Substitutions in a minibinder against FliS

The target is the flagellar secretion chaperone FliS from Arsenophonus.

Target sequence: MNSSTVETMYAQVDIESQILNASPYQLVQILYKEALSALKRAVIFVEQNNIQQKNNAISKAIAIIGEGLNGGIDREKGGEIGENMALLYDYMIRELLHASLHNDVDRIQHVIKLLTDSAQTWAQLNDPARKSNEQ

Starting binder sequence: MKKEIRKELREMYEEIKASGDPRFTIGFFLILLLFDNAETDAEQLAYRAFGKRYFRAFKEEQARRQ

Folding the sequences together gives this model.
Amino acid sequence: MNSSTVETMYAQVDIESQILNASPYQLVQILYKEALSALKRAVIFVEQNNIQQKNNAISKAIAIIGEGLNGGIDREKGGEIGENMALLYDYMIRELLHASLHNDVDRIQHVIKLLTDSAQTWAQLNDPARKSNEQ
Amino acid sequence: MKKEIRKELREMYEEIKASGDPRFTIGFFLILLLFDNAETDAEQLAYRAFGKRYFRAFKEEQARRQ
Repeated sequence: MNSSTVETMYAQVDIESQILNASPYQLVQILYKEALSALKRAVIFVEQNNIQQKNNAISKAIAIIGEGLNGGIDREKGGEIGENMALLYDYMIRELLHASLHNDVDRIQHVIKLLTDSAQTWAQLNDPARKSNEQ
Repeated sequence: MKKEIRKELREMYEEIKASGDPRFTIGFFLILLLFDNAETDAEQLAYRAFGKRYFRAFKEEQARRQ
């Protein structure tokens, strides 16, 4: 058995365990991390003139933002804050579509900042330690 | 094969989304991401199996709530 096959099997077991054992808070943090990683790679791919990989990376980020993050928002339980984040996610997606069409690194970096700020805001509002201390 | 499996997993995902359960929705979305990034048939089949197991857990939790 060559080492790449063993590494692939180990990676599959590890991510499976993460998903099965993750709290909702941890799952959302994984989504933010994956979207930011994809966008950071997209910047690199634009700089390398790697259009196919840039398209793949931006499409992954759009799917995470639009389906993963927006799809995971419970608007009934999230109230006004949840709806404001959904509007911001829609804006991010429109900016990414424009950036992908025009290879606009500055717009990608703008979305990276917005998504980073959104992740911090979401984490502060949903921190289990904060909710536990509120009793 | 990948196209057919993706359709099967997507149908499970849509059912989970309709339930409004955010944990299972996000968890299954991550499984879809893993499946889409799978390069070999073995990886695709492994993530299909994981998705079906995760979906079964969702259905069991739904039954307990009702």

Every structure and binding outcome described here comes from computation, not from measurement.

What does L30R, in the binder's second helix, do to the starting design? Computed binding goes down, so the starting design remains the reference, the best design so far. L30 rests against the target's I19, I30 and L31, while the arginine candidate cannot be placed reliably. That hydrophobic patch probably accommodates a charge poorly.

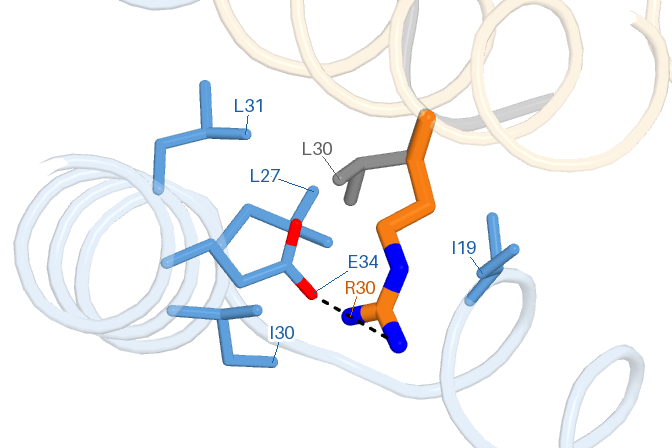
L30R beside target I19, L27, I30, L31 and E34, with the old side chain gray, the new one orange and the target's residues blue. Only one of the repeated predictions is pictured each time, with dashes for its possible hydrogen bonds; the text counts only contacts that most of the models share.

How do P22L and N37D, both in the second helix, fare together? The pair is predicted to strengthen binding, and this candidate becomes the reference. Leucine settles against target G72, which proline only grazed. Aspartate turns a marginal contact with target K60 into a salt bridge, despite the like charge of target E34 nearby. The binder's R23 also gains a hydrogen bond to the backbone of target A22. This candidate alone cannot show which substitution matters.

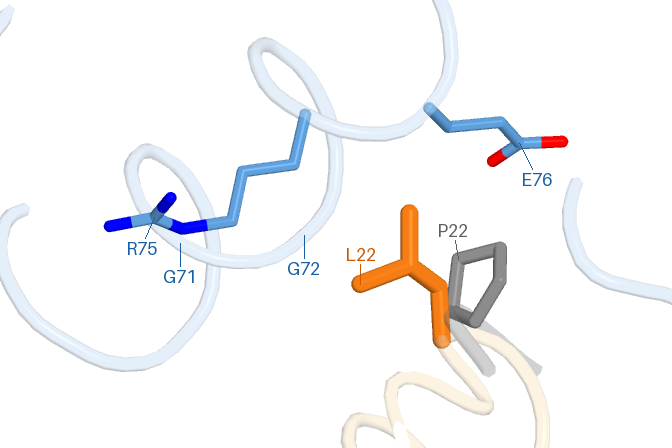
P22L with target G71, G72, R75 and E76.

What about I31M, in the same helix? It is predicted to weaken binding and is not kept. Isoleucine and methionine both just brush target I19, so the contacts do not explain the loss.

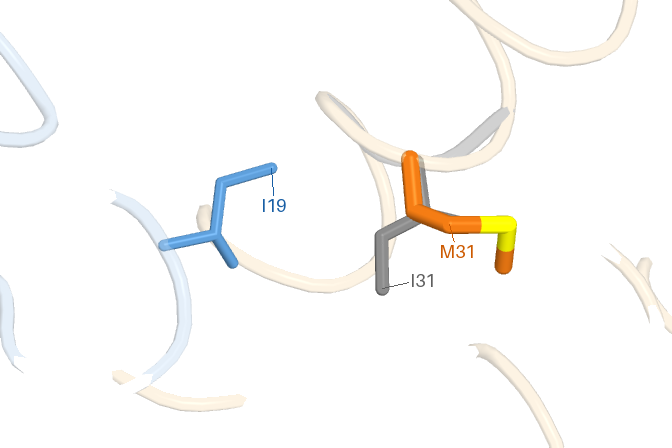
I31M beside target I19.

Does Q62M, in the third helix, make a difference? Computed binding stays about level, and the reference stands. Neither side chain makes lasting contact with FliS.

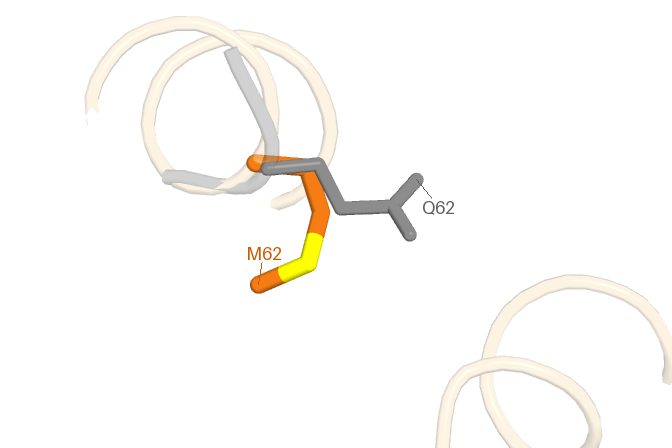
Q62M, with no target residue near enough to draw.

What follows from G27N in the second helix? Computed binding goes down sharply, so glycine stays. G27 lies just within reach of target I19 and L27, and the asparagine candidate has no dependable modelled arrangement. A likely reason is that this hydrophobic spot leaves little room for a side chain, particularly a polar one.

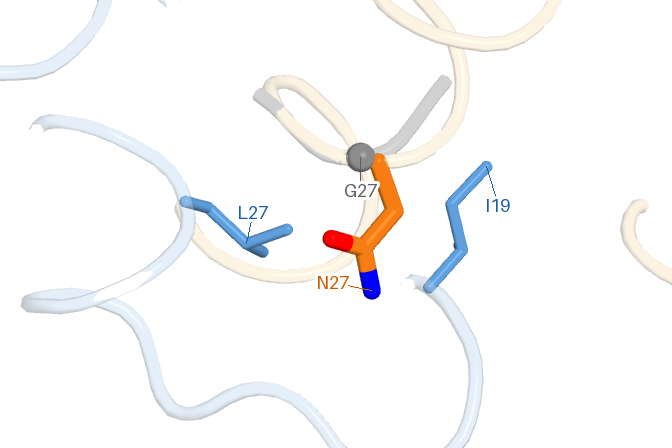
G27N with target I19 and L27.

And L34M in the second helix, combined with E43N in the third? Predicted binding hardly moves, and neither is carried forward. Methionine keeps leucine's contact with target I15 and also reaches I19. Asparagine skims target Q12, where glutamate had no consistent partner. The added contacts bring no evident net benefit.

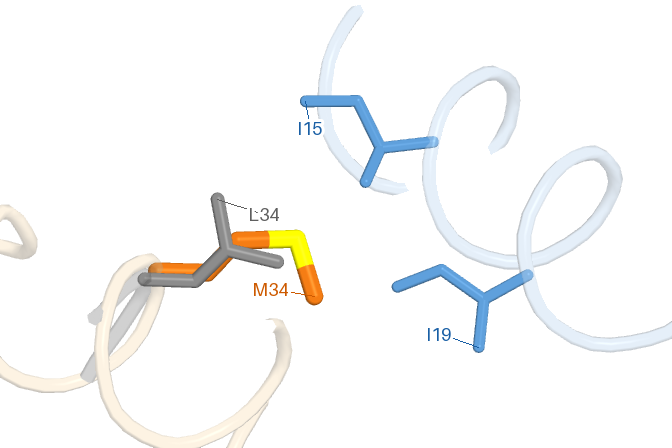
L34M with target I15 and I19.

How does the second helix take R23W? The substitution is predicted to weaken binding greatly and is dropped. R23 lies against target P24 and hydrogen-bonds to the backbone of A22, whereas the tryptophan candidate's position on FliS is uncertain. The rigid, bulky ring may not fit where a flexible arginine does.

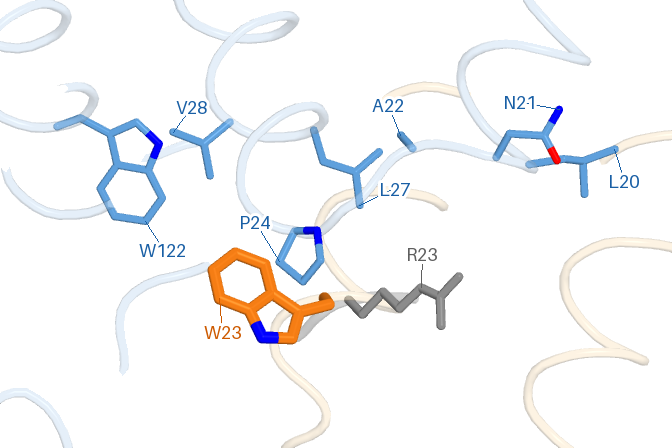
R23W among target L20, N21, A22, P24, L27, V28 and W122.

What if L22P restores the starting proline? Computed binding is essentially unchanged, and the reference keeps L22. Losing leucine's contact with target G72 appears to cost little. Since this candidate differs from the start only by N37D, the aspartate probably accounts for the earlier pair's gain.

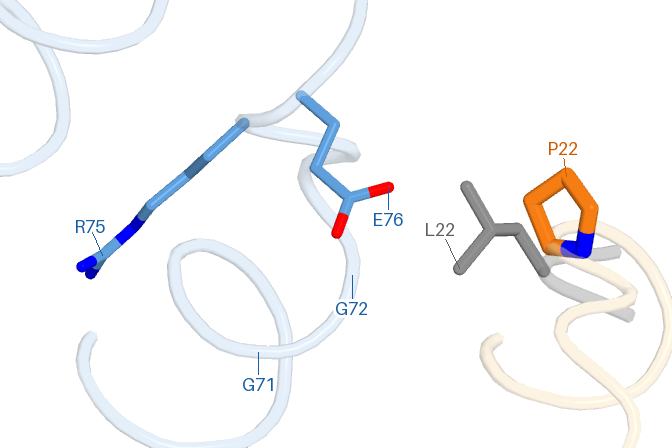
L22P with target G71, G72, R75 and E76.

What comes of pairing Y13H, in the first helix, with R23M? Computed binding goes down, and both are set aside. In the reference, Y13 leans on target E67 and hydrogen-bonds to it, but the shorter histidine scarcely reaches it. Methionine retains the contact with target P24, yet loses arginine's bond to the A22 backbone. Either missing hydrogen bond could contribute.

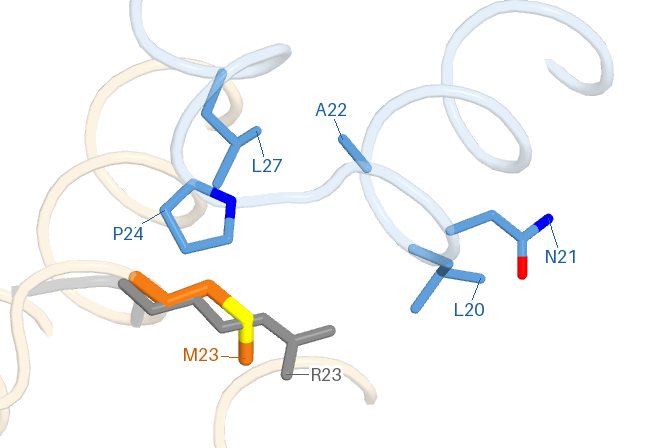
R23M with target L20, N21, A22, P24 and L27.

Where does E43T, in the third helix, leave the design? Predicted binding is much the same, so E43 remains. Neither glutamate nor threonine engages the target steadily, which suggests that the charge here matters little.

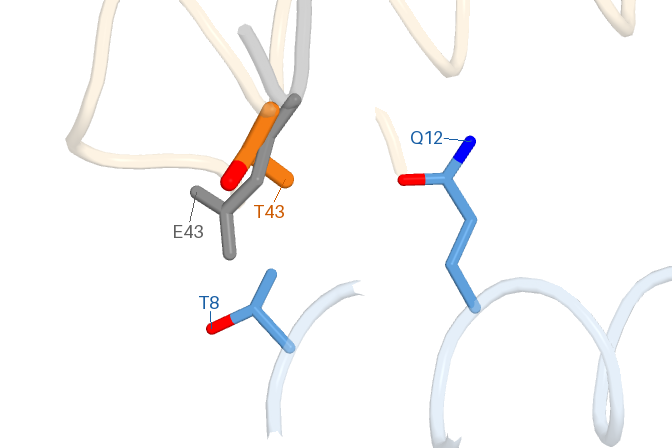
E43T with target T8 and Q12.

What happens with L22G and R23D together? They are predicted to weaken binding, leaving the reference as it is. Glycine keeps only a faint contact with target G72. Aspartate still meets target P24 but loses the hydrogen bond to the A22 backbone, and the binder's Y54 comes away from target I19. Aspartate cannot donate a hydrogen bond as arginine does, and glycine may loosen the helix, but their effects are not separated here.

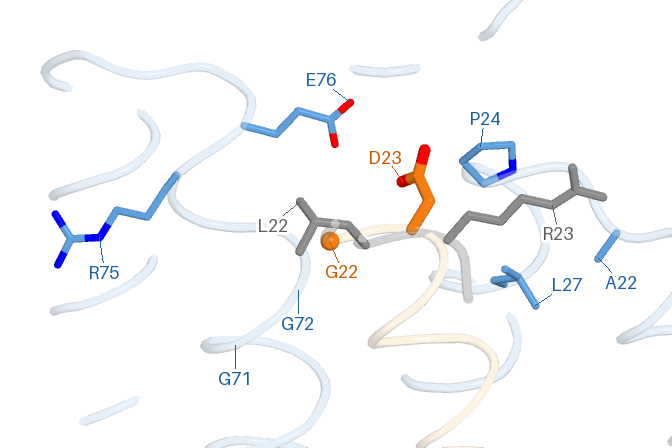
R23D and L22G with target A22, P24, L27, G71, G72, R75 and E76.

How does R10N, in the first helix, fare alongside R23W? Computed binding goes down steeply, and neither is adopted. The reference has a salt bridge from R10 to target E67, plus R23's contacts with target A22 and P24. This candidate yields no trustworthy arrangement to compare. R23W alone already causes a large predicted loss, so the cost of R10N is unknown.

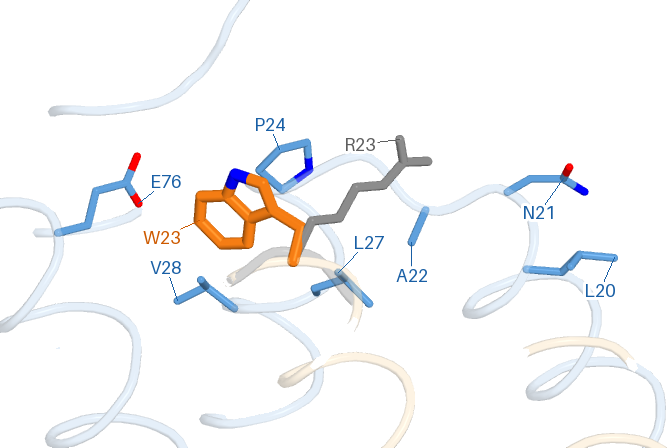
R23W with target L20, N21, A22, P24, L27, V28 and E76.

What does I26L do in the second helix? Computed binding goes up, making this candidate the reference. Isoleucine contacts target L27, L31 and G72, while leucine keeps L27 and trades the others for P24 and V28. The two side chains are alike in size and hydrophobicity, so the gain probably reflects shape, with leucine branching farther from the backbone.

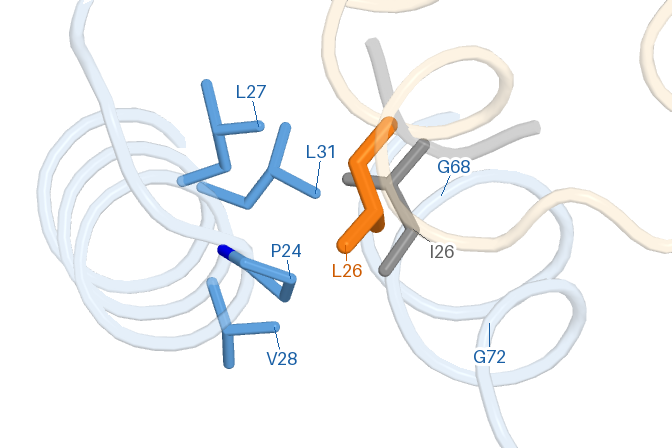
I26L among target P24, L27, V28, L31, G68 and G72.

And Y47D, in the third helix? It is predicted to strengthen binding and joins the reference. Tyrosine rests against target Q12, whereas aspartate hydrogen-bonds to it, and the binder's A46 now also nestles against that glutamine. A small hydrogen-bond acceptor plausibly suits the amide and lets the helix approach more closely.

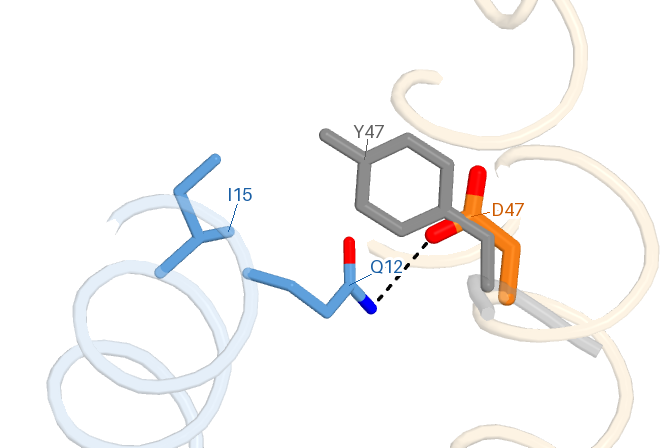
Y47D with target Q12 and I15.

What is the effect of F50L, a turn farther along that helix? Computed binding goes down, so phenylalanine is retained. Its ring spans target E16, I19 and L20, but leucine holds only E16, and the binder's A46 loses its contact with target Q12. Leucine seems too small to cover this surface.

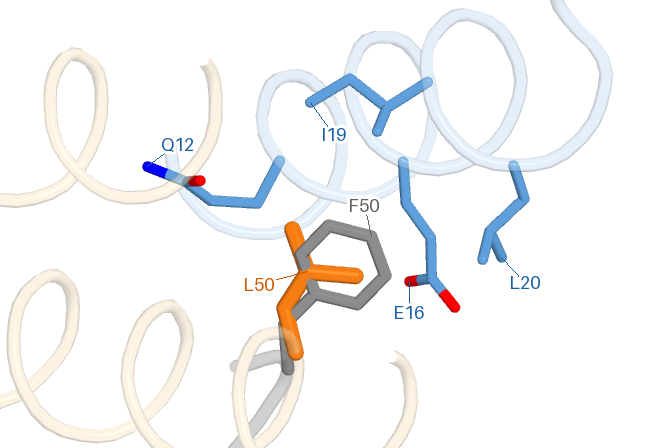
F50L with target Q12, E16, I19 and L20.

How does D37Q, in the second helix, compare? It is predicted to weaken binding, and aspartate stays. The salt bridge to target K60 gives way to glancing contacts with target E34 and K60. Neutral asparagine and glutamine both lack that bridge, which points to the negative charge as the useful feature.

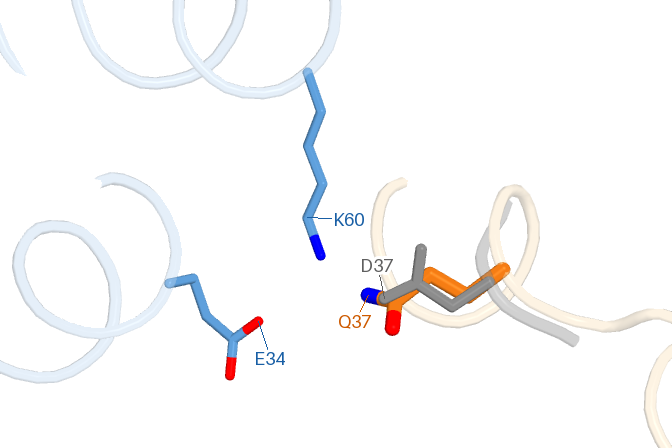
D37Q with target E34 and K60.

Which design ranks best overall? It carries P22L, I26L, N37D and Y47D, and its computed binding is far above that of the start, with a confidently predicted interface.

Final binder sequence: MKKEIRKELREMYEEIKASGDLRFTLGFFLILLLFDDAETDAEQLADRAFGKRYFRAFKEEQARRQ

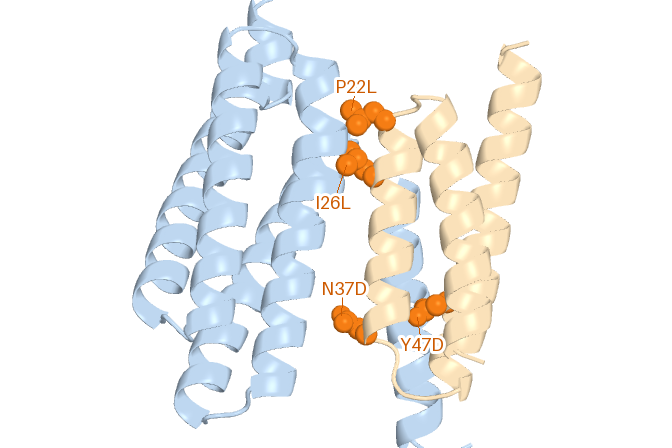
The whole final complex, with the target pale blue, the binder pale orange and the side chains that differ from the start as orange spheres.

What, then, does FliS want from a binder? The predictions favor a hydrophobic face on the second helix: L26 against target P24, L27 and V28, and L30 against target I19, I30 and L31, with tiny G27 between them. The binder's F29 and L33, never varied, extend this face over target I64, and its L34 covers target I15. On the third helix, they favor a broad aromatic ring at position 50, which shares target I19 and L20 with the binder's Y54.

Around that core, the predictions favor matched polar partners: aspartate at 37 for target K60, aspartate at 47 for target Q12, and arginine at 23, which lies on target P24 and bonds to nearby target backbone (L20 in the final model). Salt bridges from binder R10 to target E67 and from binder R53 to target E16 complete the rim, though neither is tested alone. Binder positions 22, 43 and 62 tolerate the single substitutions tried. The predictions argue against arginine at 30, asparagine at 27, tryptophan at 23, methionine at 31, leucine at 50 and a neutral amide at 37.